Fitting a minibinder to a HAD-like protein

A methionine on a beta strand offers a binder two things at once: a backbone to pair with and a flexible, oily side chain to cover. It belongs to our target, a HAD-like protein from Dothideomycetes, and facing it is a 72-residue minibinder. All structures and binding outcomes here are computed predictions rather than measurements.

The target, possibly one domain of the full protein: MEPPPVKACLFDMDGLLLNTEDLITVCINIILRKYGKQDLPWSLKARIQGRSAEASDEILQDWAQMHIDKDEYKRQQKALHDRIFPTSEPLPGVVELLRRLDSTSGVSLALATSSTQAIFKTKTAGCRSLFDCFPHDCQVLGDDPRVEHHKPAPDIYLQALACVNDRRETVDGQDSVTAAECLVLEDSIQGVDAGKRAGMQVLWVPHRGLLHELLQGDIANDDEATLGWIRMLTSLEHFPYALYGLSN

The starting binder: MRILPFLYMVTKDGTELEVALAKDDKTGEYGIYLKVTKGDEEKVKLEAKAKTFKEAFKAFLKLVLEIIDKYE

Predicted structure:
């Protein structure tokens, strides 16, 4: 059965809009090397990307055994984040995609990121205007108290849909959008799973390193129940507007 | 036949490439298909078969990575 045309696009940020998944890895590797540890392998990266900072840090510290105080780790990360995250850049095709969707009548745009307000400000410092197409009331950040459970739970995408519908009803004079009419754009397995659990269409744009890991590894997330219902792109440069009813 | 994950991309010369993982509901077997469209010409080729989803998904990823390496 063919899904309905898309009326709302719900965007992850890290590794989807911005190259910040790569920058996150750079920051982690600097600390790992400082404590005599090997660089972060994709086998672990695949498990932590898309999660909250707290969940990711727990997984990383259990794996790395750096024996560093939790608060000291956060201080060292913050120092690196403040210097490195502002160097972020849009990923290929993102600027044109957002421009075209923003000019498409009847399509709502929302942001759903595990980044907190403070970290979002740092990650976007060099490209703030890219985010002008996302209404402020349709930006769901990682510290939003309305999000109870983080990815892979569907909560962040369900909250983004609620924000879209509140705005459509109260500001735009438009009909509400169903979950099936939403397109989630994601790079991570956790985020893809969150979108599918929310009952939404999902477009997966994985990092090449993740693809290599899935080919070589034995990750439980690659079974038919999780991965068999995805559509994948190598890059947002190839976004298939007609497939989703978004042709202009 | 049930269509599972697929890849779509366009090469620099405008050739459209689609890689699809499809399950034959009658046999339960999986096929990995490459569709190439250039202008008005379209060609579809079965590139691999697999009996389990895990094998099929790995064959799909292998073809996707080969295409990325070749055309990007």
């Amino acid at each position: 059965m063919e899904p309905p045309p898309v009326k709302a696009c719900l965007f992850d940020m890290d590794g989807l809009l911005l190259n910040t998944e790569d920058l996150i890895t750079v920051c982690i590797n600097i600390i790992l090397r400082k404590y005599g540890k090997q660089d972060l392998p994709w086998s672990l990266k695949a498990r932590i990307q898309g999660r909250s900072a707290e969940a990711s840090d727990e997984i990383l510290q259990d794996w790395a055994q750096m024996h560093i105080d939790k608060d000291e780790y956060k201080r060292q990360q913050k120092a690196l984040h403040d210097r490195i995250f502002p160097t972020s850049e849009p990923l290929p095709g993102v600027v044109e995609l957002l421009r075209r969707l923003d000019s498409t009548s009847g399509v709502s745009l929302a942001l759903a990121t595990s980044s907190t307000q403070a970290i979002f400000k740092t990650k976007t410092a060099g490209c703030r205007s890219l985010f002008d197409c996302f209404p402020h009331d349709c930006q769901v950040l990682g510290d939003d108290p309305r999000v109870e459970h983080h990815k892979p739970a569907p909560d962040i995408y369900l909250q983004a849909l609620a924000c879209v519908n509140d705005r459509r009803e109260t500001v735009d004079g438009q009909d509400s959008v169903t979950a099936a009419e939403c397109l989630v754009l994601e790079d991570s397995i956790q985020g893809v799973d969150a979108g599918k659990r929310a009952g939404m269409q999902v477009l997966w744009v994985p990092h090449r390193g993740l693809l290599h890991e899935l080919l070589q590894g034995d990750i439980a997330n690659d079974d038919e129940a999780t991965l068999g219902w995805i559509r994948m792109l190598t890059s947002l440069e190839h976004f298939p507007y007609a497939l989703y009813g978004l042709s202009n | 036949m049930r269509i599972l994950p697929f890849l779509y991309m366009v090469t620099k010369d405008g050739t459209e490439l689609e890689v699809a993982l499809a399950k034959d509901d009658k046999t339960g077997e999986y096929g990995i298909y490459l569709k190439v469209t250039k202008g008005d010409e379209e060609k579809v080729k079965l590139e691999a078969k697999a009996k389990t989803f895990k094998e099929a998904f790995k064959a799909f990823l292998k073809l996707v990575l080969e295409i990325i390496d070749k055309y990007e």

That methionine is Met232. Every residue numbered above 200 is the target's, and the others named here are the binder's. At the start, the binder's first strand pairs with the backbone of Met232, while its helix lies across Leu211, Leu214 and Leu215, with salt bridges toward either end. Each mutant is built on the best design so far and compared with it.

What happens on changing leucine 61 to phenylalanine, in the binder's helix?

Result: The mutant ranks worse. Leucine rests against Leu214 and Leu215. The ring keeps Leu214 and reaches Trp204 and Leu211, but leaves Leu215, whose backbone also loses a hydrogen bond from Lys58. The extra bulk may unseat the helix.

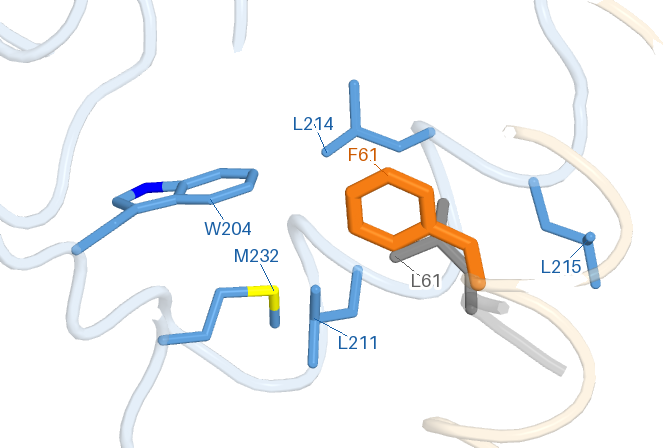
Leucine 61 (gray) to phenylalanine (orange), with target residues in blue, including Trp204, Leu211, Leu214 and Leu215. Here and below, any dashes link polar atoms that lie close in one sampled model; the text follows the consensus of the predictions, so the two can differ.

What about phenylalanine 53 to methionine, early in the helix?

Result: The swap is predicted to be harmless, but is not kept. Methionine retains Glu224 and gives up Asp223 and Leu227, while Phe6 gains a backbone hydrogen bond with Ile230. The ring's broader contact seems dispensable.

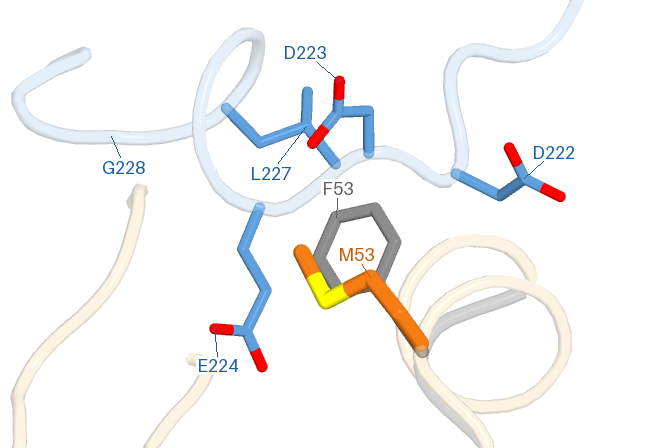
Phenylalanine 53 to methionine, beside the target's Asp223, Glu224 and Leu227.

How does the helix take phenylalanine 57 to valine with aspartate 69 to leucine?

Result: This is expected to be a weaker binder. The small valine loses Leu227 and only grazes Ala220 and Asn221, and the uncharged leucine cannot replace aspartate's salt bridge to Arg208. Either loss could be responsible.

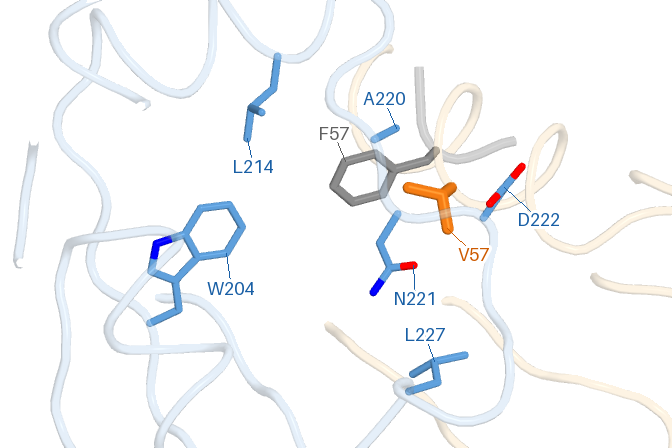
Phenylalanine 57 to valine, near the target's Ala220, Asn221 and Leu227.

And methionine 9 to lysine, in the first strand, with phenylalanine 57 to tyrosine?

Result: The pair is predicted to be harmful. Methionine's packing against His238 and phenylalanine's against Leu227 give way to glancing contacts with the target. Both swaps add polarity where nonpolar side chains sat, which may explain the cost.

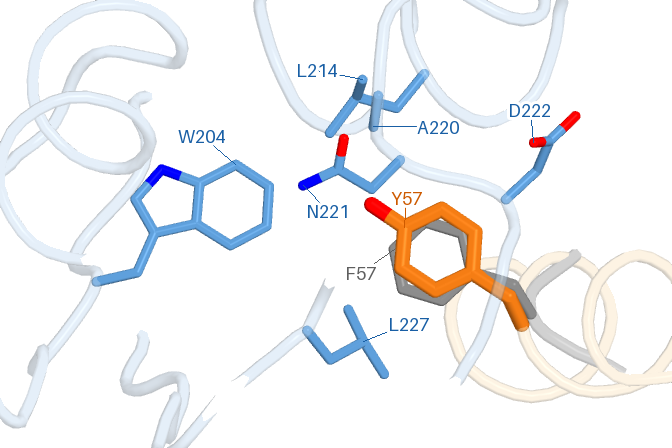
Phenylalanine 57 to tyrosine, with the target's Trp204, Leu214 and Leu227.

What if phenylalanine 53 goes to glutamate and phenylalanine 57 to isoleucine?

Result: The design ranks worse. Ile57 trades Leu227 for Ile219, Glu53 finds no lasting partner, and Tyr30 loses its hydrogen bond to Glu224. The acidic Asp223 and Glu224 plausibly repel a glutamate where they tolerate a neutral methionine, though Ile57 may share the blame.

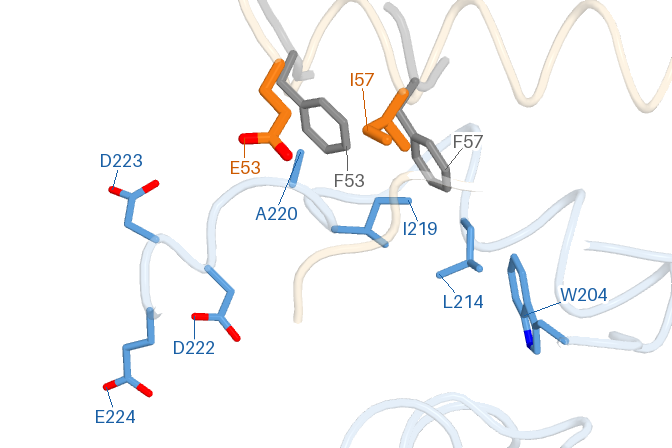
Phenylalanines 53 and 57 to glutamate and isoleucine, near the target's Ile219, Asp223 and Glu224.

Does valine 10 to isoleucine, in the first strand, make a difference?

Result: The ranking is about the same, so valine stays. Both residues hydrogen-bond to His238 through their backbone, an interaction that has little use for an extra side-chain carbon.

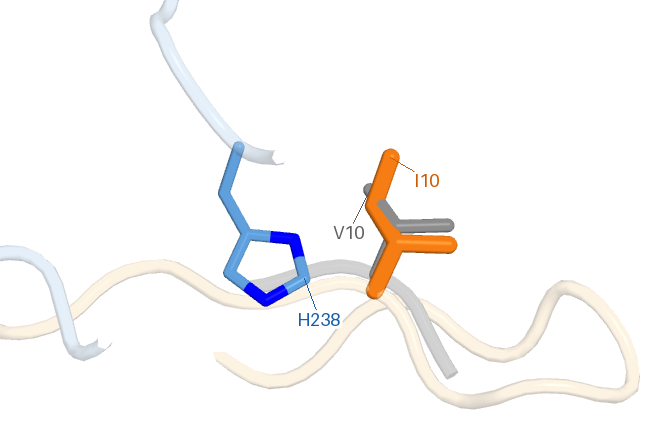
Valine 10 to isoleucine, beside the target's His238.

What does proline 5 to isoleucine do in that same strand?

Result: This mutant ranks better and becomes the best design so far. Proline lies against Gly228, whereas isoleucine reaches the nonpolar Leu227 and Ile230. Isoleucine also suits a strand and restores the backbone NH that proline lacks, so both packing and backbone shape may contribute.

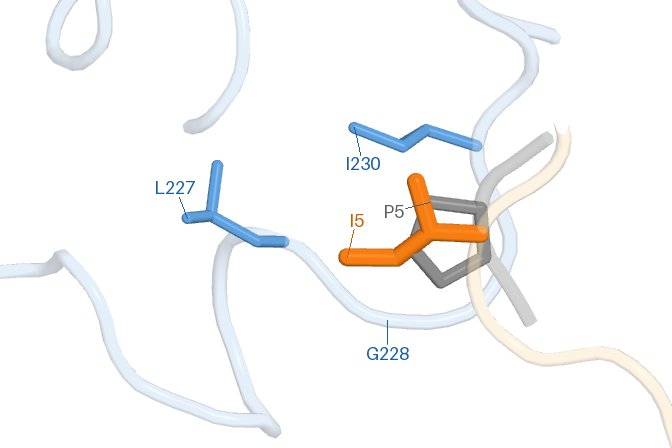
Proline 5 to isoleucine, with the target's Leu227, Gly228 and Ile230.

How about tyrosine 30 to arginine, in the third strand, with phenylalanine 57 to methionine?

Result: Predicted binding hardly moves, and neither swap is kept. Arginine turns the hydrogen bond to Glu224 into a salt bridge, but Lys54 loses its own bridge to Asp218. Methionine exchanges Leu214 and Leu227 for Ile219. Gains and losses may cancel.

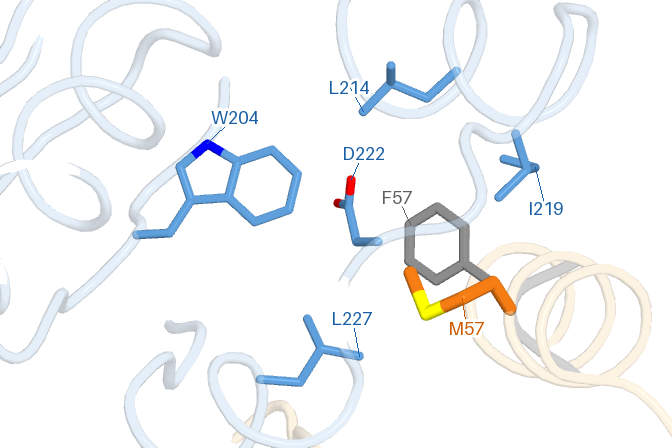
Phenylalanine 57 to methionine, among the target's Leu214, Ile219 and Leu227.

What comes of arginine 2 to lysine with isoleucine 3 to leucine, where the first strand begins?

Result: The mutant ranks about level and is set aside. Arginine's packing against Trp229 disappears, as does isoleucine's faint touch there, and lysine merely brushes Glu224. This tip of the binder appears to contribute little.

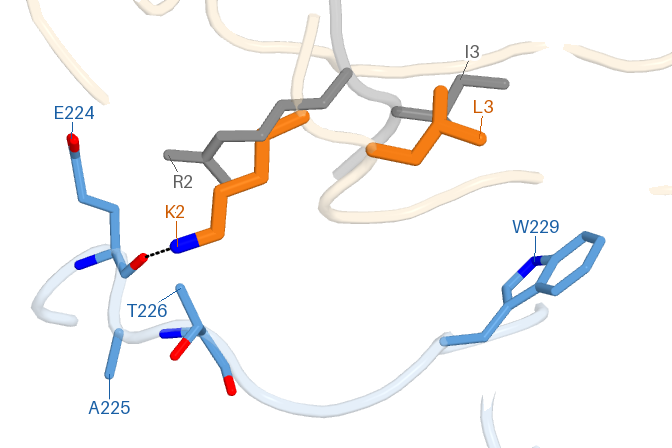
Arginine 2 to lysine and isoleucine 3 to leucine, near the target's Glu224 and Trp229.

Back in the helix, what about leucine 61 to valine?

Result: It is predicted to be harmless, and the best design so far stands. Contact shifts from Leu214 and Leu215 to Leu211. Lys58 loses its hydrogen bond to Leu215 here too, so that loss alone probably does not explain phenylalanine's poorer showing at 61.

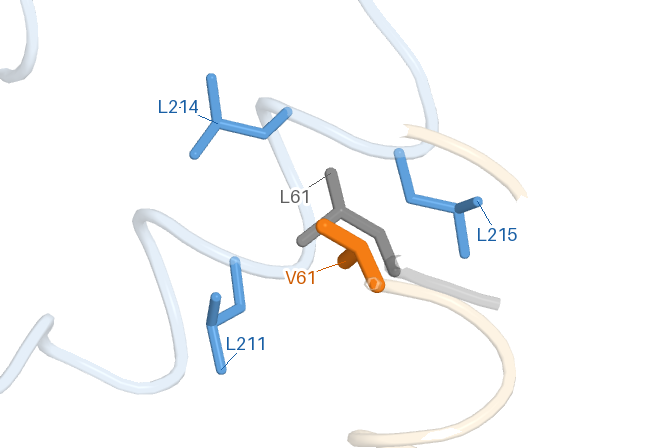
Leucine 61 to valine, facing the target's Leu211, Leu214 and Leu215.

What if leucine 61 to valine comes with phenylalanine 6 to threonine, in the first strand?

Result: The combination is expected to be a stronger binder, and both swaps carry forward. Thr6 keeps phenylalanine's backbone hydrogen bonds to Ile230 and Met232, and Val61 now touches Leu211 as well as Leu214 and Leu215. The gain comes despite losing Lys58's bond to Leu215 and Asp69's bridge to Arg208. Since valine alone changes little, the strand-friendly threonine likely matters, by itself or together with valine.

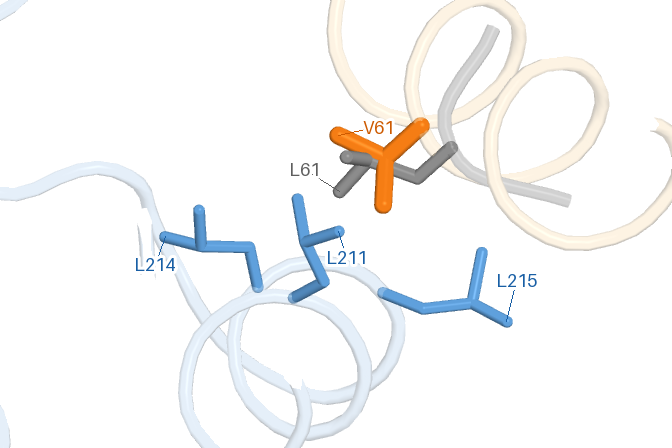
Leucine 61 to valine in the double mutant, with the target's Leu211, Leu214 and Leu215.

How does the first strand respond to leucine 7 to phenylalanine with valine 10 to proline?

Result: The pair is predicted to be helpful and joins the best design so far. Phe7 stays on Met232 and exchanges Leu233 for Thr234, while Pro10 rests against His238 as valine does beforehand. An aromatic ring often suits methionine, and proline may stiffen the chain, but neither swap is tested alone.

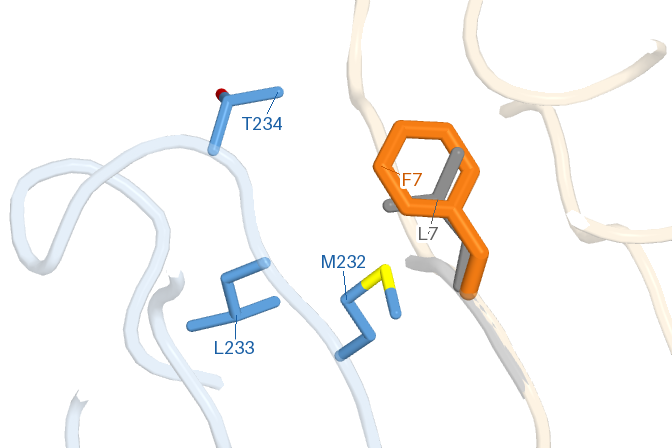
Leucine 7 to phenylalanine, alongside the target's Met232, Leu233 and Thr234.

And leucine 4 to tyrosine in the first strand, with valine 64 to alanine in the helix?

Result: The ranking holds steady, so both are dropped. Tyrosine replaces leucine's light touches with packing and a hydrogen bond to Glu224, while position 64 only skims Met232 either way. A new hydrogen bond may earn little when water can supply one instead.

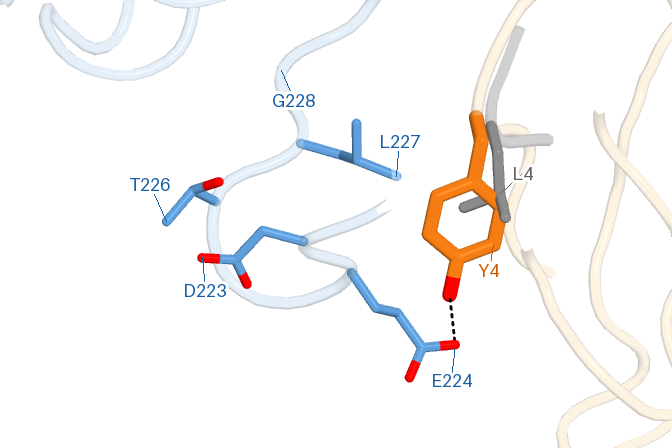
Leucine 4 to tyrosine, near the target's Glu224, Leu227 and Gly228.

What follows from lysine 49 to glutamine, in the fourth strand, with phenylalanine 53 to leucine?

Result: Binding is expected to be similar, and neither is adopted. In this design, neither position holds a consistent contact with the target before or after the swap.

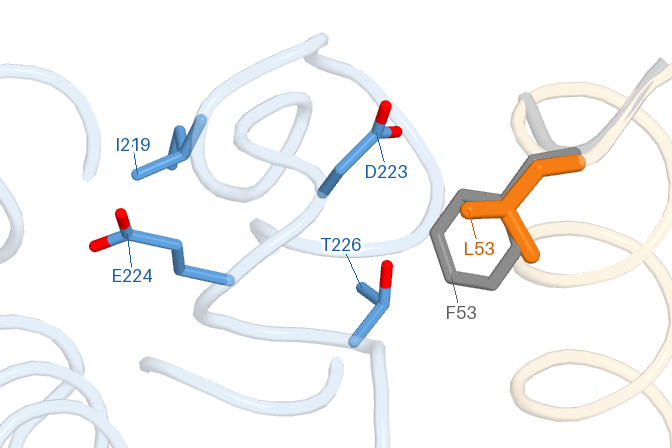
Phenylalanine 53 to leucine, with the target's Ile219, Asp223 and Glu224.

What about glutamate 18 to asparagine, in the second strand?

Result: The swap is predicted to be harmless, though glutamate stays. Its salt bridge to Arg231 fades to a slight touch with the shorter, neutral asparagine, suggesting that this charge pair adds little.

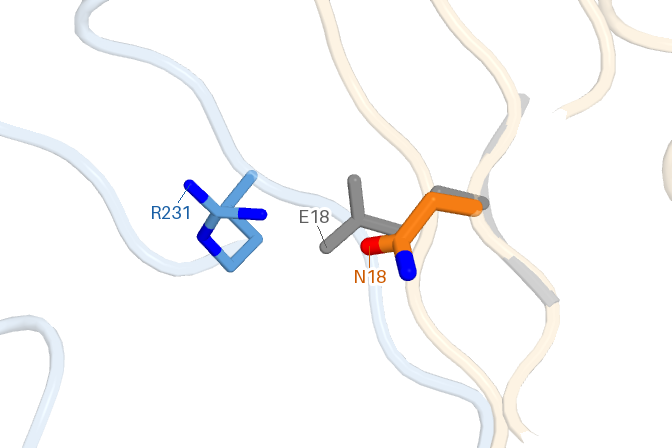
Glutamate 18 to asparagine, opposite the target's Arg231.

How does isoleucine 68 to alanine fare, late in the helix?

Result: It ranks much the same and is not kept. Alanine gives up most of the packing against Arg208 and Thr234, but Asp69 regains its bridge to Arg208 and Val64 settles against Met232, perhaps compensating.

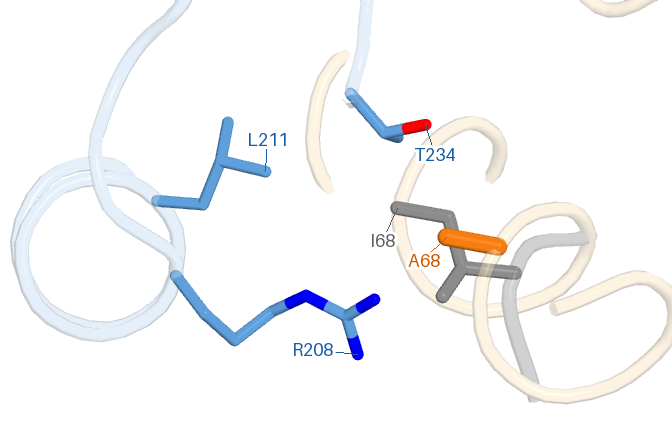
Isoleucine 68 to alanine, beside the target's Arg208 and Thr234.

What does isoleucine 5 to threonine do in the first strand?

Result: A weaker binder is expected, so isoleucine remains. By now Ile5 only brushes Ile230, and threonine adds a hydrogen bond to that residue's backbone, so the contacts do not explain the drop. Placing a hydroxyl in nonpolar surroundings may cost more than the bond returns.

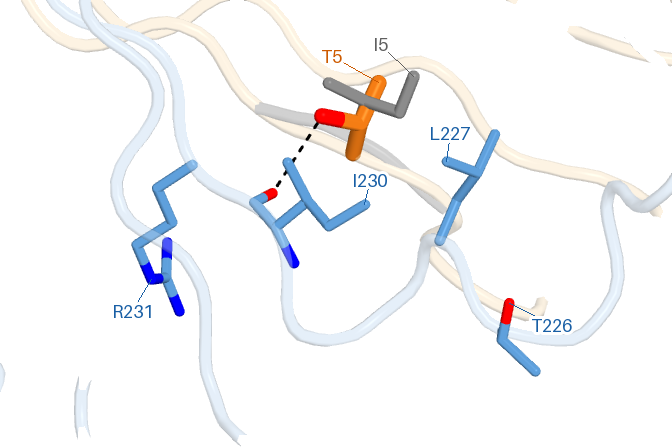
Isoleucine 5 to threonine, near the target's Leu227 and Ile230.

The best design overall combines proline 5 to isoleucine, phenylalanine 6 to threonine, leucine 7 to phenylalanine, valine 10 to proline and leucine 61 to valine. It ranks far better than the start, and its interface is predicted with confidence.

Its sequence: MRILITFYMPTKDGTELEVALAKDDKTGEYGIYLKVTKGDEEKVKLEAKAKTFKEAFKAFVKLVLEIIDKYE

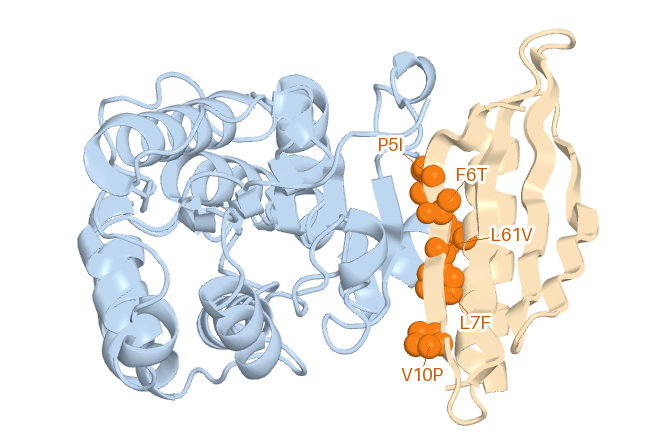
The final complex, with the target pale blue, the binder pale orange and the changed side chains as orange spheres.

For this target, the predictions favor a binder strand that pairs with the backbone of Ile230 and Met232 through positions 6 and 8. Every improving mutant alters that strand, and the clearest single preference is for nonpolar isoleucine at 5. Thr6, which also hydrogen-bonds to Arg231 in the final model, Phe7 against Met232 and Pro10 against His238 are favored only as members of paired swaps.

In the helix, the favored design covers nonpolar surface: Phe57 meets Trp204, Leu214 and Ile219, Phe60 meets Met232, and Val61 and Leu65 share the target's leucine patch. Salt bridges to Arg208, Asp218, Glu224 and Arg231 surround this packing, though some appear expendable. The predictions argue against proline or threonine at 5 and a bulky ring at 61. More tentatively, since these come in pairs, they discourage lysine at 9, glutamate at 53, leucine at 69, and valine, isoleucine or tyrosine at 57.